# A minibinder meets a complex I assembly factor

The target was NADH dehydrogenase [ubiquinone] 1 alpha subcomplex assembly factor 3 from Hyphomicrobiales, or possibly one domain of it: MAERPSTPFLPRQVPVGGYSERFFHFAGMSHDGSLLALPSGMSAWPVESFSALTTSDLAPVIAEARAFDLLILGTGRDPAHLPERMKVALRNAGIRFELMPTPAAASTYNILLGEGRPVAAALIAF

The starting design was a 64-residue minibinder: SEDRETLKLYEQILEEMRRGKYTRAQSANYIRNAKKMARNMRDPRLRRELLEVIREMEAVLRRM

The two are predicted to dock like this:
């Protein structure tokens, strides 16, 4: 069955108001699964877990590299290490990034967004 | 309030739709999300305001 393209939920970044039991809550919506919060908007990220992450999954983030200064990468429940191949891909795109567990990543994204800093978040659901 | 901020977001989206910023598919998606939000609003004043924004968004979509 062909995979459907993800349509952005909103054309703007908004704060992630909460995270509970695989759901991200924002702007009156609940989303089941991983989430991208990019300068172009909020959208589903079809990545089931951090261990399933591939370099091609970073393509949407890399496509917008000129629009933000920092990527906050939420690794799910536990801290995780990004494979060197993926670090190289982000570095080659000029992307600064920080890894942390997803709840902390959402909180950090909200703070930076509220300060007006150009930020992106890629949040693995768990 | 979060509901008030969300209403402001949809007002901005309406203005951007009027300027032709979005495709028909994107616009339809934003209208669907706005309707979902309206169903969940408990404040009848904010709900009425959002329904008015939605009506205008639908009018713009029909002309696209």
């Amino acid at each position: 069955m062909a995979e459907r393209p993800s349509t952005p939920f909103l054309p703007r970044q908004v704060p992630v108001g909460g995270y509970s039991e695989r759901f991200f809550h924002f702007a009156g919506m609940s989303h089941d699964g991983s989430l991208l919060a990019l300068p172009s908007g909020m959208s589903a990220w079809p990545v089931e877990s951090f261990s399933a992450l591939t370099t091609s999954d970073l393509a949407p983030v890399i496509a917008e590299a000129r629009a933000f200064d920092l990527l906050i990468l939420g690794t799910g429940r536990d801290p995780a290490h990004l494979p060197e191949r993926m670090k190289v891909a982000l570095r080659n795109a000029g992307i600064r990034f920080e890894l942390m567990p997803t709840p902390a990543a959402a909180s950090t994204y909200n703070i930076l967004l509220g300060e007006g800093r150009p930020v992106a978040a890629a949040l693995i659901a768990f | 309030s979060e509901d008030r901020e969300t209403l402001k977001l949809y007002e901005q989206i309406l203005e951007e739709m009027r300027r032709g910023k979005y495709t028909r598919a994107q616009s339809a998606n934003y209208i669907r999300n706005a309707k979902k939000m309206a169903r969940n609003m408990r404040d009848p004043r904010l709900r009425r305001e959002l329904l008015e924004v939605i009506r205008e968004m639908e009018a713009v979509l029909r002309r696209m």

The site comprised two stretches of the target, a loop running from T7 through P8, F9, L10 and P11 to R12, and a segment where A27 and G28 led into a strand at M29 and S30. The binder faced them with its first two helices and their connecting loop. All structures and outcomes here were computed rather than measured, so real binding may differ.

Each step mutated the current lead, meaning the best design so far. Residues belong to the binder unless marked as the target's.

## The target's P11 and its neighbours

The first step, E16Q/Y22F, ranked worse than the start. E16 had formed a salt bridge with target R12, and Y22 had rested against target P11. The mutant could not be placed reliably. Losing the charge is a plausible cause, but the tyrosine's hydroxyl went too.

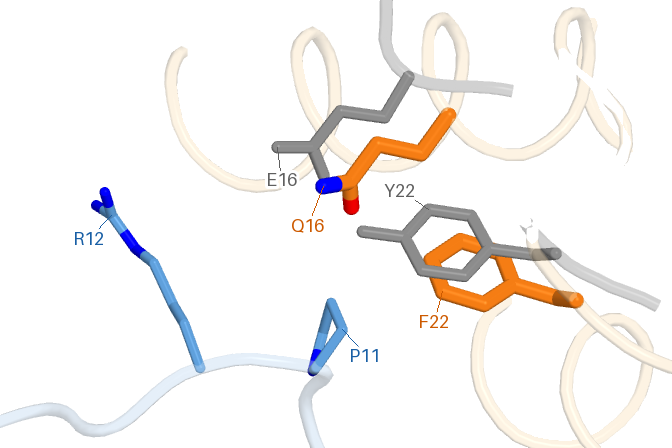
Y22F and E16Q beside target P11 and R12, with old side chains gray, new ones orange and target residues blue. The close-ups each come from a single predicted structure, whose polar contacts are dashed; the text goes by what most predictions agree on, which may be fewer bonds.

T6I/N29Q ranked about level with the start and was not kept. Isoleucine settled against target A27, which threonine had only grazed. On helix 2, glutamine still met target T7 but lacked asparagine's hydrogen bond to the target's P8 backbone. Gain and loss may have cancelled.

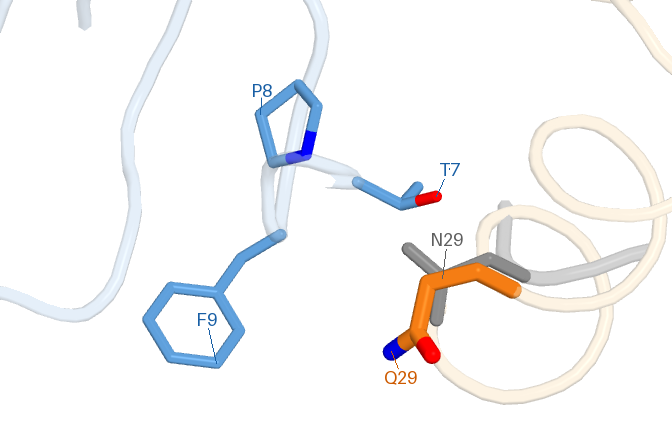
N29Q near target T7, P8 and F9.

Next came E2D/L9N, which underperformed in silico. On helix 1, E2 had hydrogen-bonded to the target's A27 backbone, and L9 had lain against target L10 and R12. No dependable complex emerged. A shorter acid might not reach, and a polar amide probably replaces leucine's greasy surface poorly.

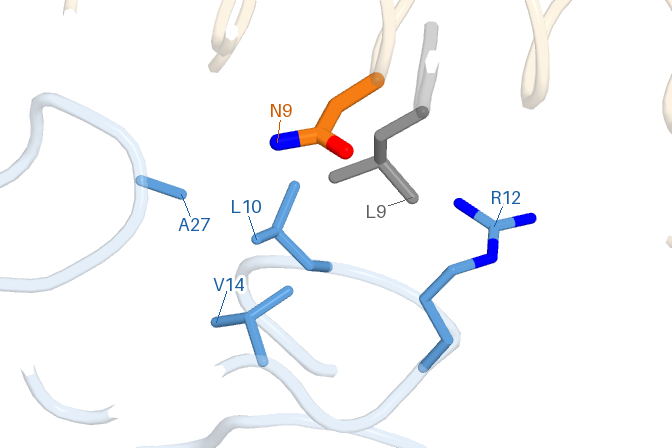
L9N with target L10, R12, V14 and A27.

N29A/Y30H was predicted to weaken binding, leaving the start as the current lead. The binder's placement became uncertain. Alanine could not supply N29's hydrogen bond, and histidine offered a smaller, more polar ring where Y30 had covered target F9, L10 and P11. Either could have mattered.

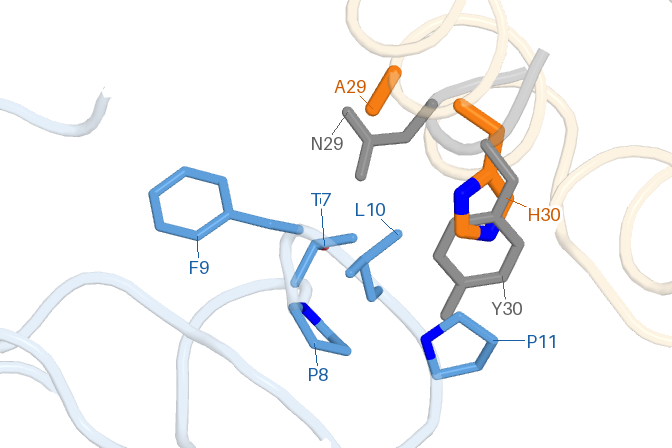
Y30H and N29A along target T7 to P11.

## Helix 2, between the target's F9 and M29

Y10F/M37I outperformed the start in silico and became the current lead. Position 10 stayed against target L10 without its hydroxyl, while position 37 shifted from target G28 to M29. Both mutations plausibly suited their nonpolar neighbours, though neither was tested alone.

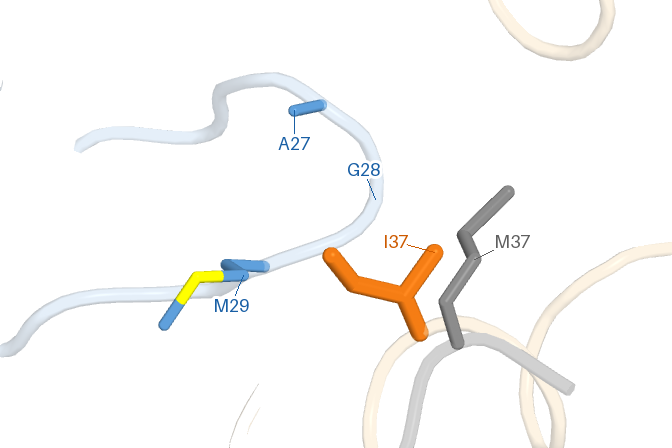
M37I beside target A27, G28 and M29.

Y30W/N33S ranked better again and was carried forward. Tryptophan kept the tyrosine's contacts and extended them to target T7 and P8. Serine, like asparagine, hydrogen-bonded to the target's F9 backbone and touched its M29. Perhaps the broad ring covered the loop better while its smaller neighbour left it room.

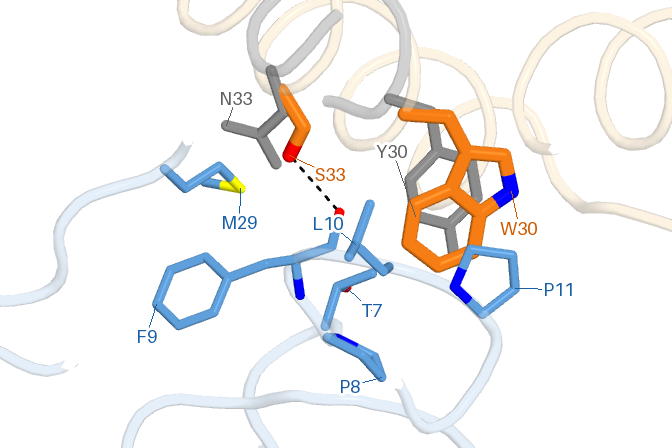
Y30W and N33S with target T7 to P11 and M29.

With A25K/I37D, the design ranked far worse. The binder adopted a different pose, in which D37 formed a salt bridge with target R85 instead of lying against target M29. Position 25 lost its faint contact with target T7. A charge probably suited the original nonpolar patch badly, and a new salt bridge was no guarantee of improvement.

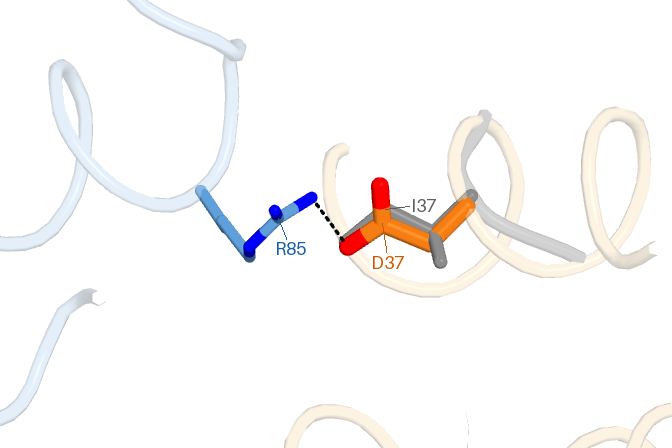
I37D and target R85, with the old binder laid onto the new pose.

L9F/S33F also underperformed badly in silico. No trustworthy arrangement was found, so the cause is a guess. Phenylalanine at 33 could not make serine's hydrogen bond to the target backbone, and either new ring may have crowded the interface.

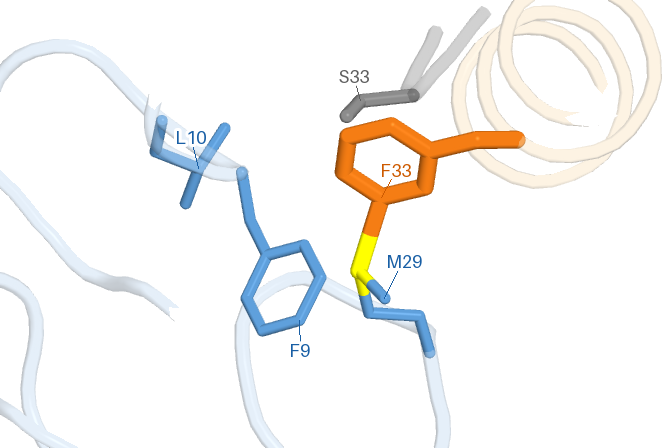
S33F near target F9, L10 and M29.

## From the target's R12 across to S30

Q12E/K36E was predicted to strengthen binding and gave the new lead. Q12 had only brushed target R12, whereas E12 formed a salt bridge with it, joining E16. K36 had lacked a stable partner, but E36 lay against target M29 and hydrogen-bonded to the target's S30 backbone. Carboxylates suit both arginine and backbone NH groups, so either mutation could have helped.

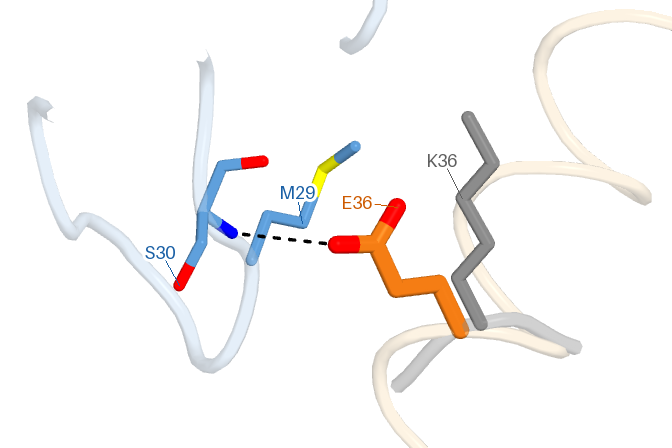
K36E beside target M29 and S30.

F10W/S33D ranked far below that lead. Tryptophan still met target L10, but aspartate lost the hydrogen bond to target F9 and hardly reached target M29. Elsewhere, E36 let go of target M29 and S30, and Q26 of target T7. A charge pressed so close to the target may have unseated helix 2, although the larger ring could share the blame.

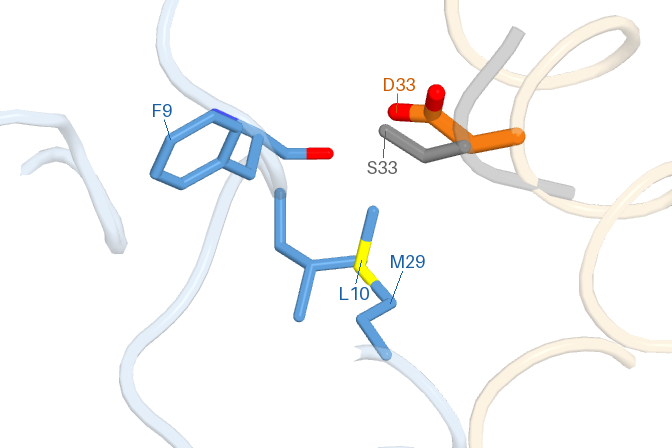
S33D with target F9, L10 and M29.

T6F/Y22W was predicted to weaken binding greatly. Yet F6 sat against target A27, and W22 remained on target P11. These contacts do not explain the drop.

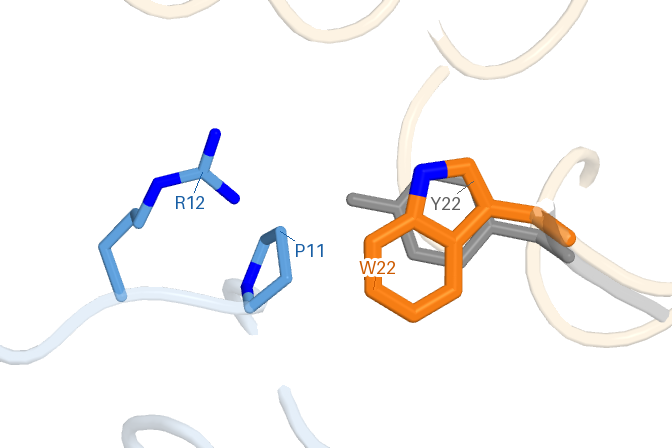
Y22W near target P11 and R12.

The charge reversals E12R/E16K ranked far worse too. The salt bridges to target R12 vanished, leaving the binder's new arginine near a like charge and K16 without a lasting partner. N29 regained a hydrogen bond to the target's P8 backbone, but Q26 left target T7 and E36 lost its bond to target S30. Repulsion replacing attraction is the likely explanation.

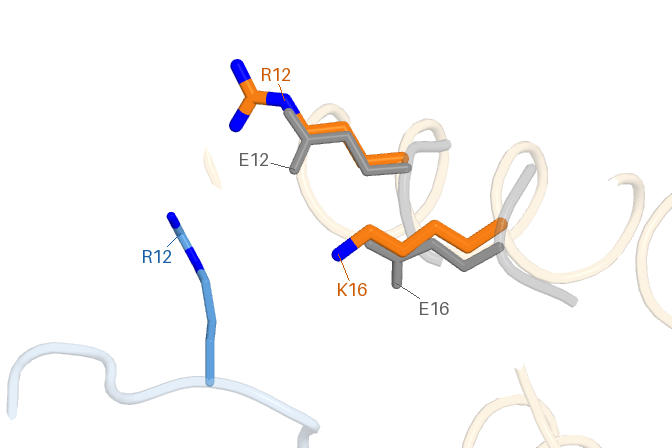
E12R and E16K with target R12.

## The target's A27 turn and the rim of the interface

T6S/E12L/I37F underperformed by a wide margin in silico. The model could not settle on a placement. Leucine could not keep E12's salt bridge, and phenylalanine may have been too bulky where I37 by then nestled against target A27, G28 and M29. The part played by serine could not be separated.

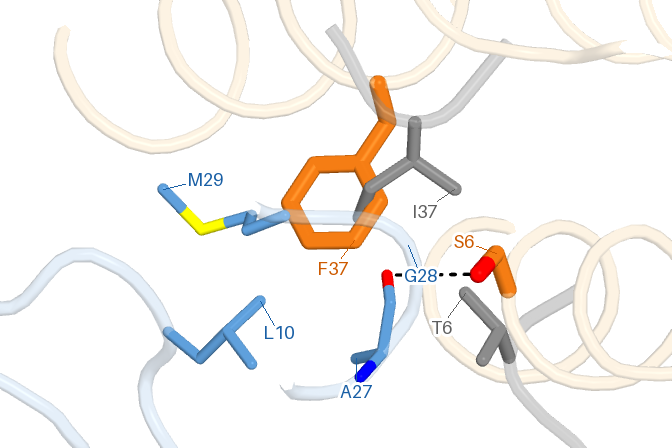
I37F and T6S with target L10, A27, G28 and M29.

T6S/N29Q ranked better, and both mutations were kept. Serine hydrogen-bonded to the backbone of target A27, while position 29 stayed against target T7. N29Q had earlier made little difference alongside T6I, which points toward serine's new bond, though that comparison involved a different lead.

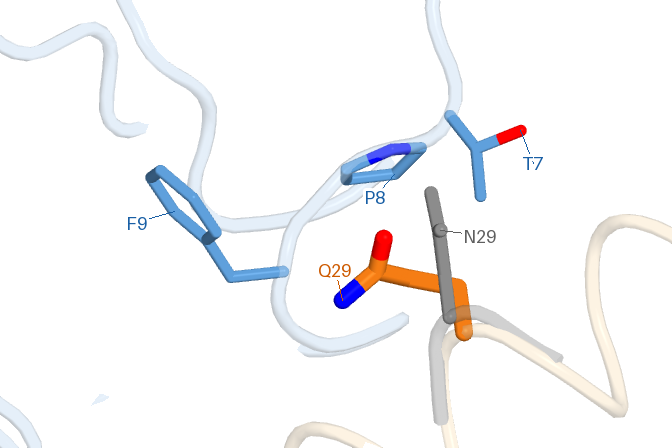
N29Q beside target T7, P8 and F9.

R19A/R32K left the ranking essentially unchanged and was set aside. Neither position, on helices 1 and 2 respectively, consistently touched the target before or after.

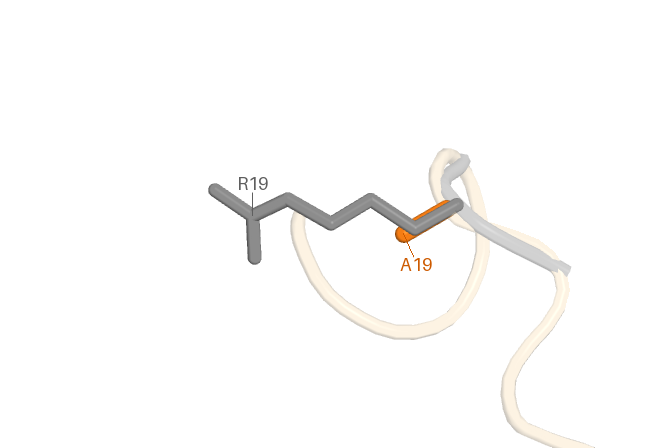
R19A, with no target residue close enough to be drawn.

D3E/R19A/A25E outperformed the current lead in silico and replaced it. None of these positions held a persistent contact in either design, so contacts offer no explanation. The more negative overall charge, or a change in helix stability, may have contributed.

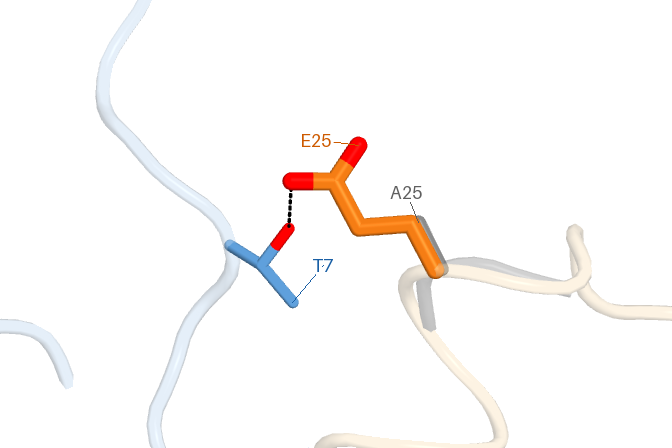
A25E and target T7.

S6T/E36K/I37M ranked far worse and was dropped. These returns to the starting residues cost hydrogen bonds: T6 touched target A27 without bonding to it, and K36 kept target M29 but lost the target's S30 backbone. M37 reached only target G28, and E2 no longer leaned on target A27. Together, the losses suggest that a close fit along this segment mattered.

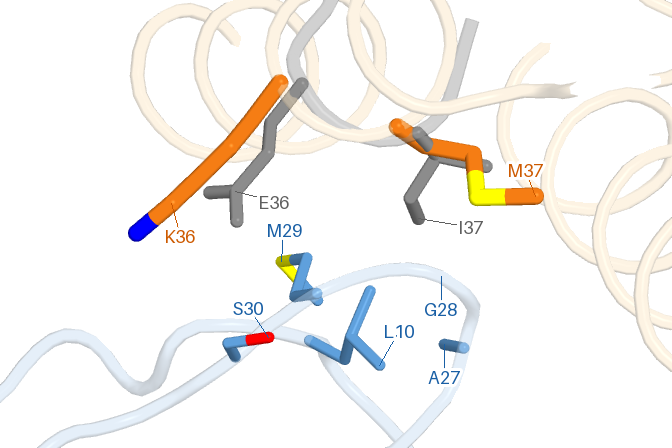
I37M and E36K with target L10 and A27 to S30.

## The whole interface

The best design was the lead produced by D3E/R19A/A25E: SEERESLKLFEEILEEMRAGKYTREQSAQWIRSAKEIARNMRDPRLRRELLEVIREMEAVLRRM

It carried D3E/T6S/Y10F/Q12E/R19A/A25E/N29Q/Y30W/N33S/K36E/M37I, ranked far better than the start, and had a confidently predicted interface.

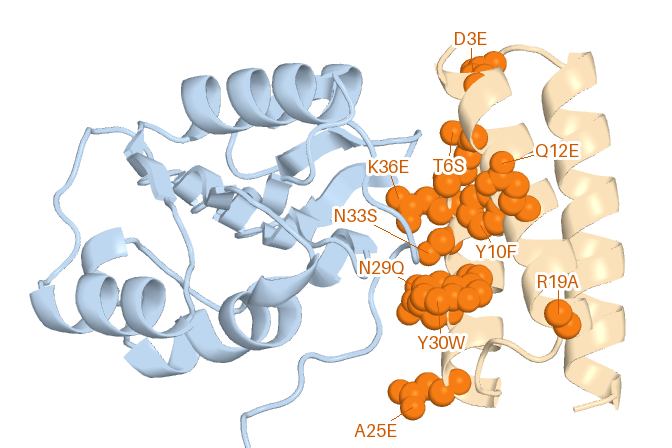
The final complex, with the target pale blue, the binder pale orange and side chains that differ from the start as orange spheres.

So what did the predictions favor? Over the target's T7 to P11 loop, they favored a largely nonpolar cover, with a broad aromatic ring at binder position 30 supported by L9, F10, I13 and Y22, and with Q26 and Q29 beside target T7. Facing target R12, they favored acids at positions 12 and 16.

Along the target's exposed backbone, the preferred design offered hydrogen-bonding side chains: E2 and S6 for target A27, a small serine at 33 for target F9, E36 for target S30 and N40 for target G28. A branched, nonpolar isoleucine at 37 fitted against target A27 to M29.

The predictions disfavored designs with positive charges facing target R12, aspartate at 33 or 37, or a smaller, polar ring at 30, as well as those with added aromatic bulk at 6, 9, 10, 22, 33 or 37. Because every step combined mutations, each of these single-position preferences remains an inference.